User: The target is an aminoacyl-tRNA synthetase class I anticodon-binding domain-containing protein from a marine sediment metagenome, possibly just one domain of it.

Target sequence: MSAFNKPVAEPKYTGEANIMASASFILPLIQERARTLAEVVELAQFFFVGELDYAPDLLIGKGMSRESATEALKTGQQRLRQLEAFDAESLEALLRPLAVELGLKTGQLFGTLRVAVTGRTAAPPLFQTMAVLGKERCLKRIEAALDRLHRS

Starting binder: MSEEERKNEENRRLYRKMMTEPILVFVGKNPGDPEKIKRFHEFPKPYKFEDMKTAEEREKAYEELMSYIRRQ

This is the structural model for those sequences.
Amino acid sequence: MSAFNKPVAEPKYTGEANIMASASFILPLIQERARTLAEVVELAQFFFVGELDYAPDLLIGKGMSRESATEALKTGQQRLRQLEAFDAESLEALLRPLAVELGLKTGQLFGTLRVAVTGRTAAPPLFQTMAVLGKERCLKRIEAALDRLHRS
Amino acid sequence: MSEEERKNEENRRLYRKMMTEPILVFVGKNPGDPEKIKRFHEFPKPYKFEDMKTAEEREKAYEELMSYIRRQ
Repeated sequence: MSAFNKPVAEPKYTGEANIMASASFILPLIQERARTLAEVVELAQFFFVGELDYAPDLLIGKGMSRESATEALKTGQQRLRQLEAFDAESLEALLRPLAVELGLKTGQLFGTLRVAVTGRTAAPPLFQTMAVLGKERCLKRIEAALDRLHRS
Repeated sequence: MSEEERKNEENRRLYRKMMTEPILVFVGKNPGDPEKIKRFHEFPKPYKFEDMKTAEEREKAYEELMSYIRRQ
């Protein structure tokens, strides 16, 4: 069963008007971060692709185990599913205390989530990126990350 | 900050927006086409934003970018 991630307001990324609307939300996140044209492409791709491509070991940050990365993703997914507002402020208020609950440094939890939702260790600010991706895509990408860890 | 410094910062931000937005749109229009995306890595060398400091340099860079996009 193919499950395509959709932007918040549009079923597919094929119409020009929908692409322009998505670009307006993405642009502030990357325009000051990219140093080159190639970096603009690299930072843009994960906002538009249906499925990410990355080595599962990236999900396991420094000082983490496969088991702690799995727990972080499972618990993170459950808490994100219950979150009513999916904006940067609400995401930070949820996820910062969650790191403490899991016995993780914030950099560990946020690093695992960053890889899960973007496929990259270097990406725009996590909470703003998640807000632009939207709840549905973030949850689906976290589920795919769990599958990647399980099969590896 | 001086008025000159403020104008320079505004111009720098505008330039980065002007260069970044068309690339975002292009990537969005071609999400499953790795050959078109790969060709941006070949865009006539890694183009660093900080290397284009004058309005003339920035206009030329923008024109090169838009010409490249139109050919794809």

Model: None of the binders here has been made or assayed, so every structure and binding effect is a prediction.

User: What does Leu24Ile do in the binder's first helix?

Model: Computed binding goes down sharply. Leu24 lies against the target's Ala23, Ile26, Leu27, Ile30 and Ala44, whereas the variant has no reliable placement on the target. Isoleucine is just as hydrophobic but branches closer to the backbone, a shape that may fit poorly in this particular design. The starting binder remains the current lead.

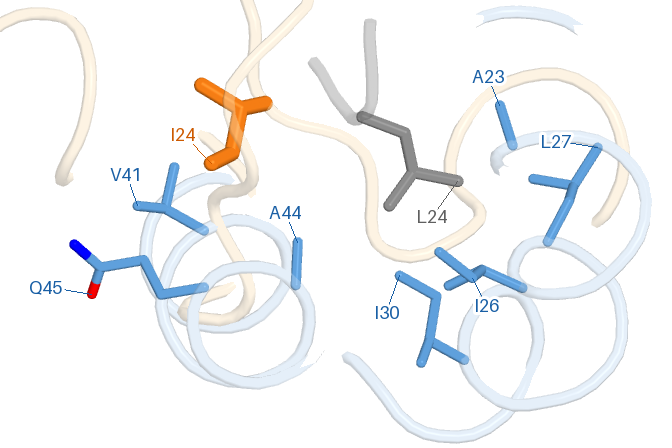
Leu24Ile overlaid on the earlier pose near target Ala23, Ile26, Leu27 and Ile30, with the old side chain gray, the new one orange and target residues blue. The close-ups each come from a single predicted structure, whose polar contacts are dashed; some don't hold up in repeat predictions, and the text doesn't count them.

User: And Phe40Gln, in the second helix?

Model: This variant is expected to be a much weaker binder. Phe40 rests on target Val41, while glutamine only grazes target Leu37. Elsewhere, binder Arg12 loses its salt bridge to Glu32, Arg16 its hydrogen bond to the Ala34 backbone, and Leu24 its contact with Ala44. A polar amide probably covers this hydrophobic surface poorly.

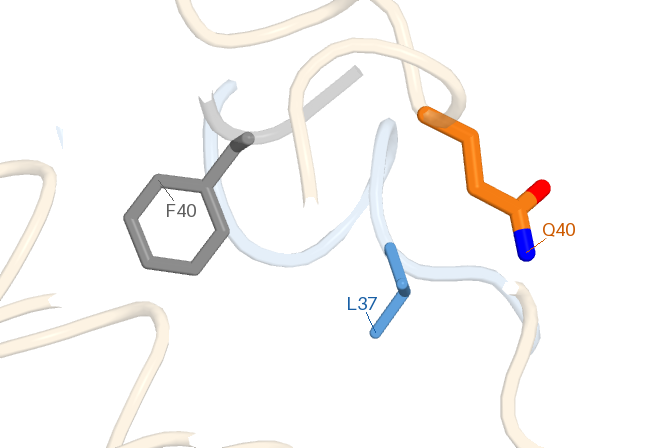
Phe40Gln beside target Leu37, with the old binder overlaid on the new pose.

User: How does Thr20Val fare in the first helix?

Model: Computed binding is essentially unchanged, so the current lead stays. Valine has threonine's shape and touches the same target residues, Leu27, Ile30 and Val40, which suggests the hydroxyl is dispensable. Binder Arg16 gains contact with Gln31, while Glu21 loses it with Leu27.

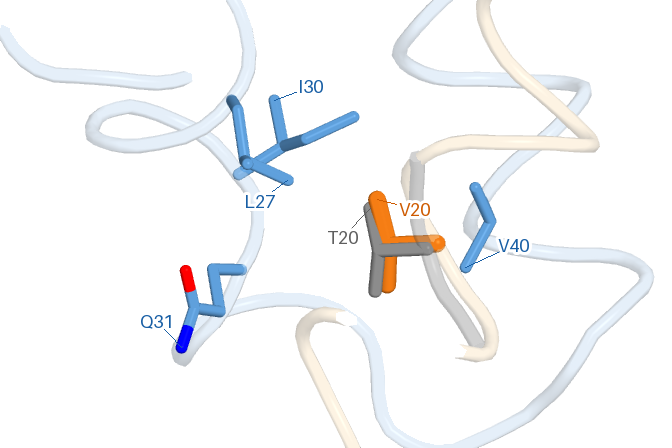
Thr20Val with target Leu27, Ile30, Gln31 and Val40.

User: What about Lys17Tyr, a turn earlier?

Model: It is about level with the current lead by the score and is not kept. Tyrosine retains lysine's contact with target Leu27 and also reaches Phe4 and Gln31, and binder Lys48 meets Thr36. Touching more of the target brings no predicted advantage here.

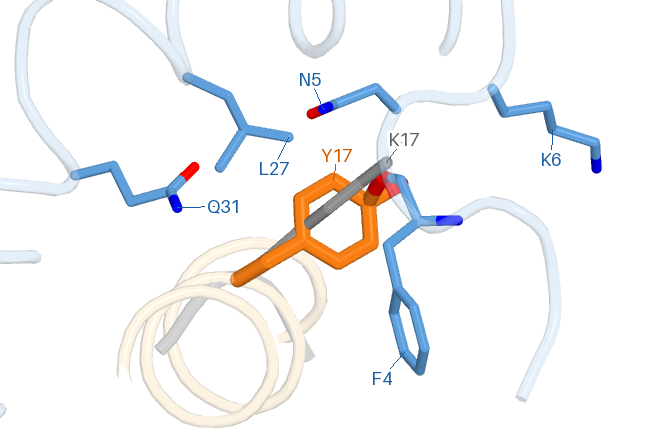
Lys17Tyr near target Phe4, Leu27 and Gln31.

User: What happens with Phe49Leu, in the loop after the second helix?

Model: It is predicted to diminish binding greatly. Phe49 spreads over the target's Ala34, Arg35, Thr36, Leu37 and Val40, and its backbone hydrogen-bonds to that of Arg35. With leucine, no dependable complex emerges. The broad ring may be what holds the two loops together.

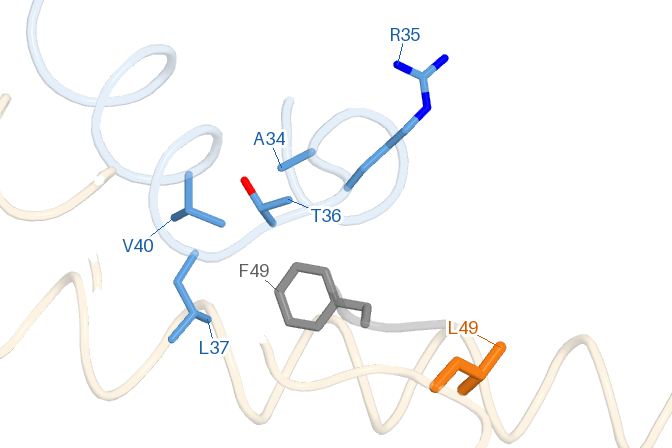
Phe49Leu overlaid on the earlier pose, with target Ala34, Arg35, Thr36, Leu37 and Val40.

User: How about Gly28Ile, late in the first helix?

Model: The variant is far inferior by the score. Gly28 just brushes target Ile19 and Phe48, and with isoleucine the binder's position becomes uncertain. Although those neighbors are hydrophobic, there may be too little room for a bulky side chain.

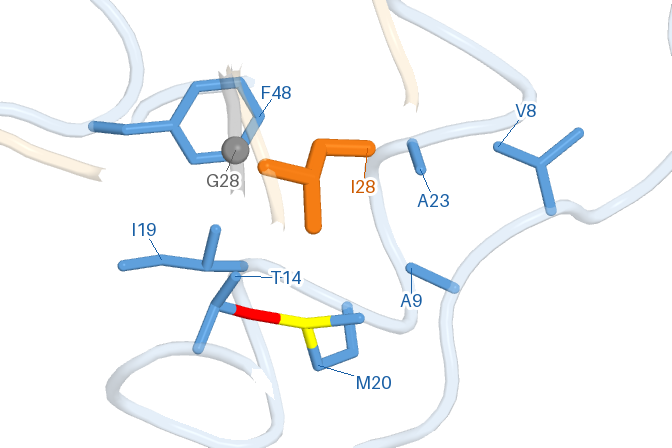
Gly28Ile near target Ile19, Met20, Ala23 and Phe48.

User: What is predicted for Ile37Thr in the second helix?

Model: A much weaker binder is expected. Binder Ile37 sits against target Val41, and the threonine variant finds no convincing docking arrangement. Threonine keeps the branching but is smaller and polar, so it plausibly weakens the hydrophobic cover over that valine.

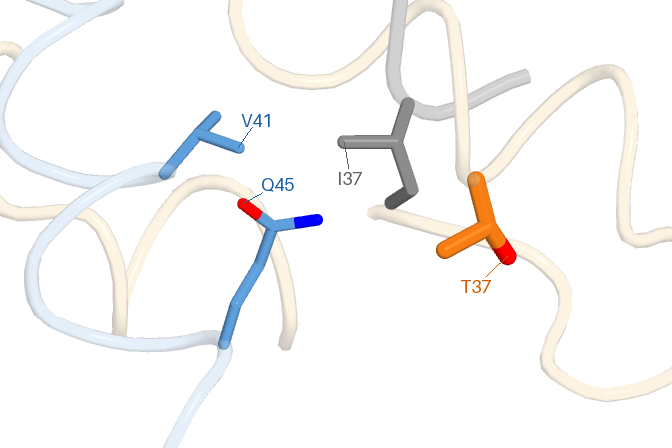
Ile37Thr overlaid on the earlier pose, with target Val41 and Gln45.

User: And Lys29Ile, at the end of the first helix?

Model: Computed binding falls steeply. Lys29 lies along target Glu16 and Ile19 and forms a salt bridge with the glutamate, whereas isoleucine hardly reaches Ile19. The binder shifts, breaking the links from its Arg12 to Glu32, Arg16 to the Ala34 backbone, and Thr20 to Ile30. Lysine's length and charge seem to secure this end of the helix.

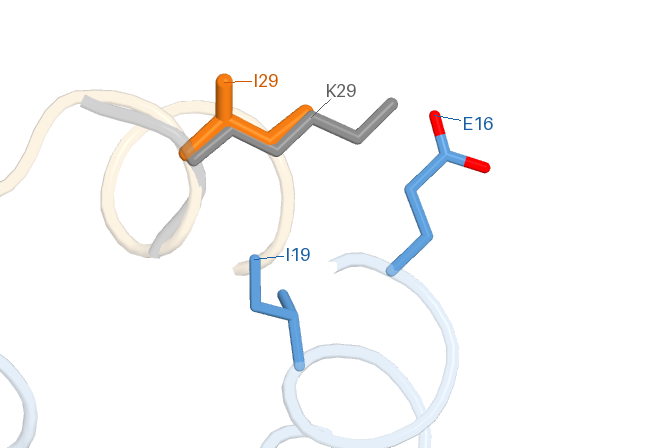
Lys29Ile with target Glu16 and Ile19.

User: What does Lys17Met do?

Model: It makes no appreciable difference to predicted binding, and the current lead stands. Methionine leans on target Leu27 as lysine does, though binder Glu21 loses touch with that leucine. Together with the tyrosine variant, this suggests position 17 needs no positive charge.

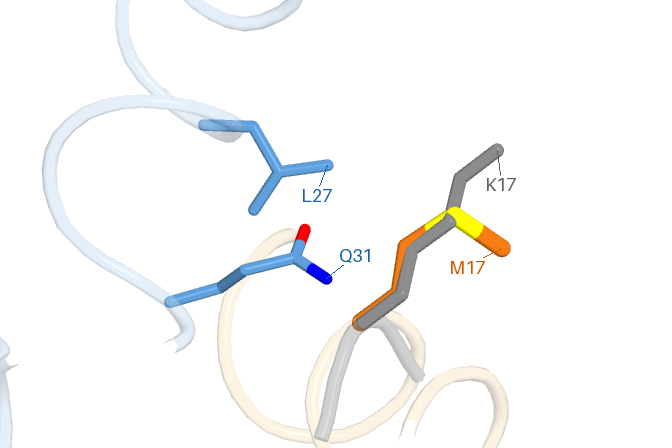
Lys17Met beside target Leu27 and Gln31.

User: How does Gly28Arg compare?

Model: Computed binding goes down. Arginine makes fuller contact than glycine with target Ile19 and Phe48, and binder Arg16 and Lys48 pick up Gln31 and Thr36, so the contacts don't explain the decline. Bulk may be unwelcome here, with flexible arginine accommodated more easily than isoleucine.

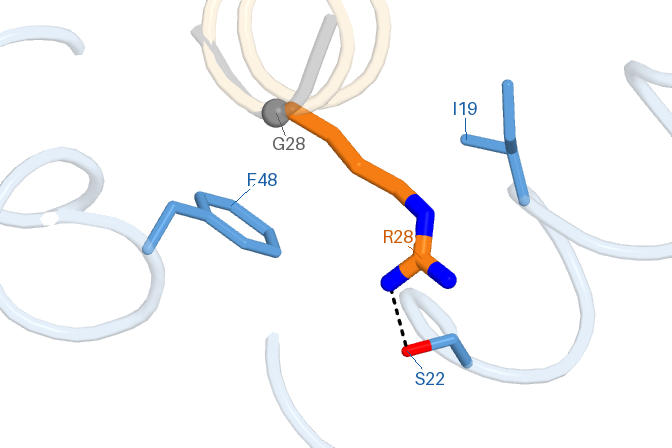
Gly28Arg near target Ile19, Ser22 and Phe48, with the old binder overlaid on the new pose.

User: What about Arg16Asn in the first helix?

Model: This substitution is predicted to diminish binding severely. Arg16 lies against target Glu32, forms a salt bridge with it and hydrogen-bonds to the backbone of Gln31 and Ala34. The short, neutral asparagine only skims Gln31 and Glu32. The binder moves, and although its Lys48 meets Arg35, Tyr47 and Phe49 lose their backbone hydrogen bonds to Leu37 and Arg35, and Phe49 leaves Ala34. Arginine apparently helps position the binder's loop too.

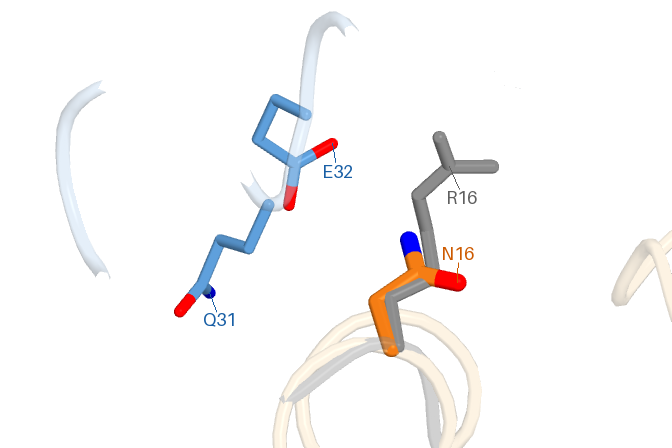
Arg16Asn with target Gln31 and Glu32, the old binder overlaid on the new pose.

User: And Phe40Tyr?

Model: By the score, it is greatly inferior to the current lead. Where phenylalanine contacts target Val41, tyrosine leaves the binder without a trustworthy pose. The only addition is a hydroxyl, so this result and the glutamine one suggest that the site tolerates polar groups badly.

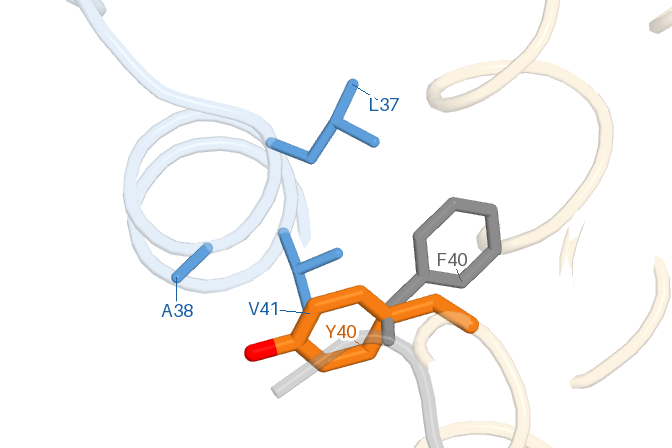
Phe40Tyr near target Leu37, Ala38 and Val41.

User: What does Pro31Ala do, in the loop between the first two helices?

Model: Computed binding goes up, and this variant becomes the current lead. Proline and alanine both touch target Phe48, so the contacts offer no explanation. Removing proline's backbone constraint might let the loop settle more comfortably.

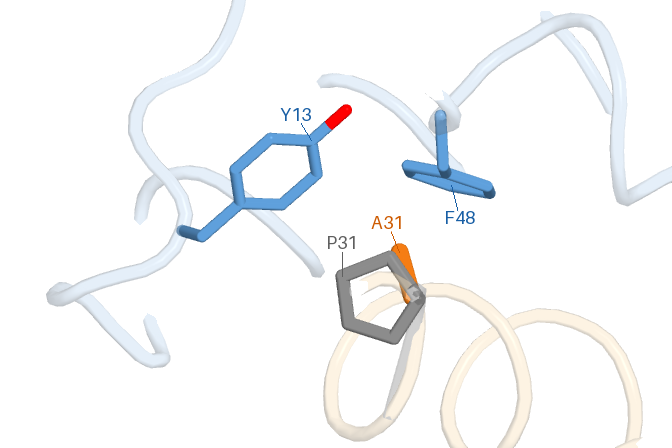
Pro31Ala with target Tyr13 and Phe48.

User: How does Leu24Ile fare on this lead?

Model: It is predicted to boost binding, making Pro31Ala/Leu24Ile the current lead. Isoleucine keeps the target's Ala23, Ile26, Leu27 and Ile30, and reaches Phe48 in place of Ala44. Binder Arg13 gains a hydrogen bond to Gln31 involving the backbone, and Phe40 meets Leu37, while Thr20 loses Gln31.

The same substitution sharply lowers computed binding in the starting design, which differs only at position 31. Both positions now touch target Phe48, so Ala31 may allow a fit that Pro31 prevents.

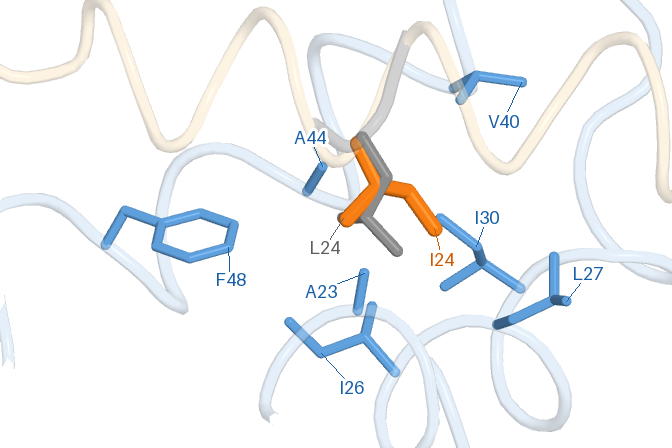
Leu24Ile among target Ala23, Ile26, Leu27, Ile30, Ala44 and Phe48.

User: What happens with Thr20Trp?

Model: The result is expected to be a far weaker binder. Threonine nestles against target Leu27, Ile30 and Val40, but tryptophan keeps only Val40 and extends to Gln31, Ala34 and Arg35. Binder Arg12 loses its Glu32 salt bridge, and Arg16 loses its Gln31 hydrogen bond and its packing against Glu32. New links from binder Ile24 to Ala44 and from Arg70 to Glu16 do not compensate. The ring is probably too large for a space that accepts threonine or valine.

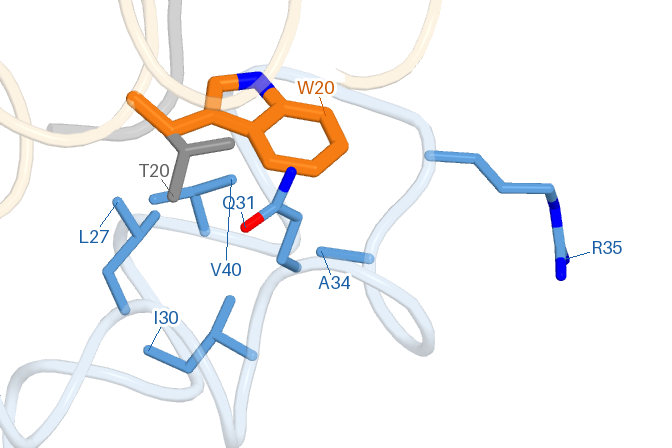
Thr20Trp with target Leu27, Ile30, Gln31, Ala34, Arg35 and Val40.

User: How about Phe49Val?

Model: Computed binding drops a long way. Valine makes no lasting contact with the target, giving up phenylalanine's hold on Ala34 through Leu37 and on Val40, along with the backbone hydrogen bond to Arg35. Binder Arg12 also loses its Glu32 salt bridge. As with leucine, a smaller aliphatic group seems unable to replace the ring.

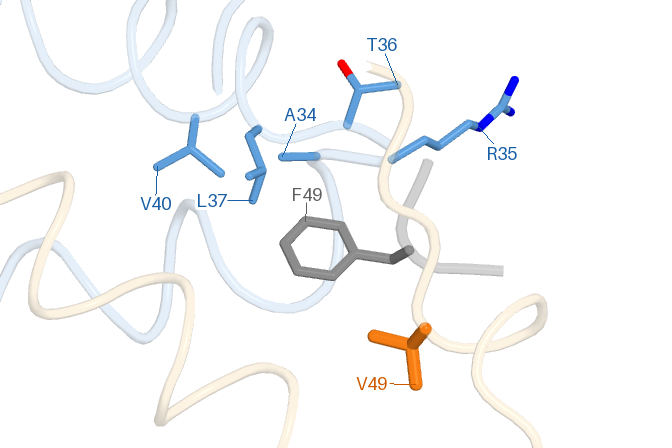
Phe49Val near target Ala34, Arg35, Thr36, Leu37 and Val40.

User: And Pro44Leu, at the end of the second helix?

Model: This variant is superior by the score and takes over as the current lead. Proline has no persistent target contact, whereas leucine reaches Leu37 and Ala38, plausibly extending the hydrophobic interface. Binder His41 gains a hydrogen bond to Glu42, Met52 meets Leu37, and Thr20 regains Gln31. In exchange, binder Arg13 loses its bond to Gln31, Val27 leaves Ala44, and Ile37 leaves Gln45.

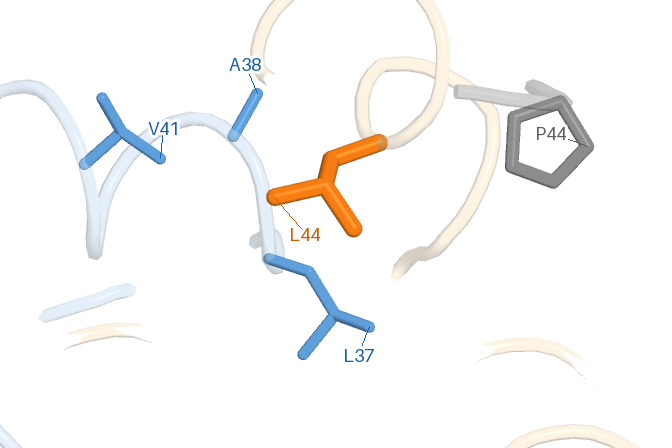
Pro44Leu with target Leu37, Ala38 and Val41, the old binder overlaid on the new pose.

User: What does Ile23Phe do in the first helix?

Model: It is predicted to diminish binding substantially, so the current lead holds. Ile23 touches target Leu37, Val40 and Val41, while phenylalanine retains only Leu37. Binder Arg13 and Arg16 gain contacts with Gln31 and Ile24 with Ala44, but Thr20 loses Gln31. The flat ring probably cannot settle against the two valines as isoleucine does.

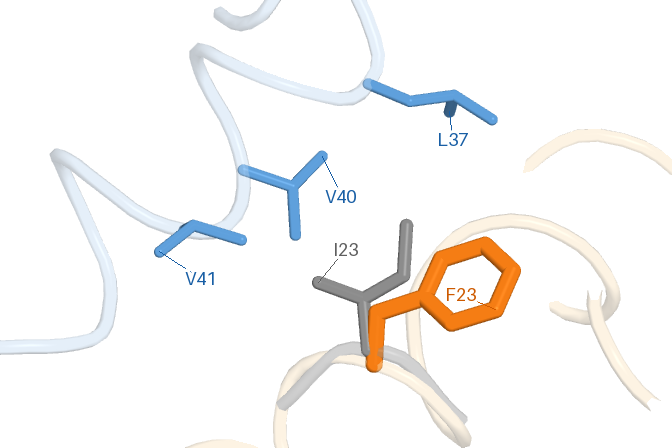
Ile23Phe with target Leu37, Val40 and Val41.

User: Which design is best overall?

Model: Pro31Ala/Leu24Ile/Pro44Leu is expected to be a much stronger binder than the starting design, and its interface is predicted with confidence.

Final binder: MSEEERKNEENRRLYRKMMTEPIIVFVGKNAGDPEKIKRFHEFLKPYKFEDMKTAEEREKAYEELMSYIRRQ

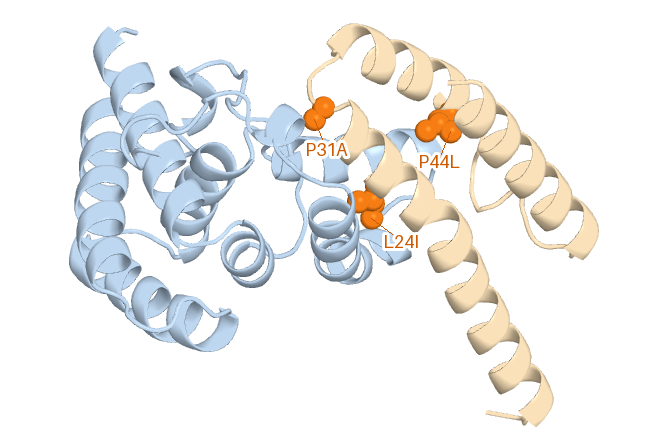
The final complex, with the target pale blue, the binder pale orange and the side chains that differ from the start shown as orange spheres.

User: What does this target want from a binder?

Model: The predictions favor closely fitted hydrophobic side chains in the middle of the interface. The binder's first helix supplies a small threonine or valine at 20, Ile23 against target Leu37, Val40 and Val41, and Ile24 against the target surface around Leu27 and Phe48. Ile24 is favored only once Ala31 has replaced proline. From the second helix, they favor nonpolar Ile37, Phe40 and Leu44 facing the target's Leu37 to Val41 stretch.

At the edges, they favor long, positive side chains, with binder Arg16 meeting target Glu32 and the nearby backbone, and Lys29 meeting Glu16. The binder's loop does best with aromatic Phe49, which joins Tyr47 in pairing backbone to backbone with target Arg35 and Leu37. Binder position 17 is tolerant, accepting lysine, methionine or tyrosine.

The changes to avoid in the binder are large rings at 20 or 23, bulk in place of Gly28, polar groups at 37 or 40, smaller aliphatic residues at 49, and short, neutral replacements for Arg16 or Lys29.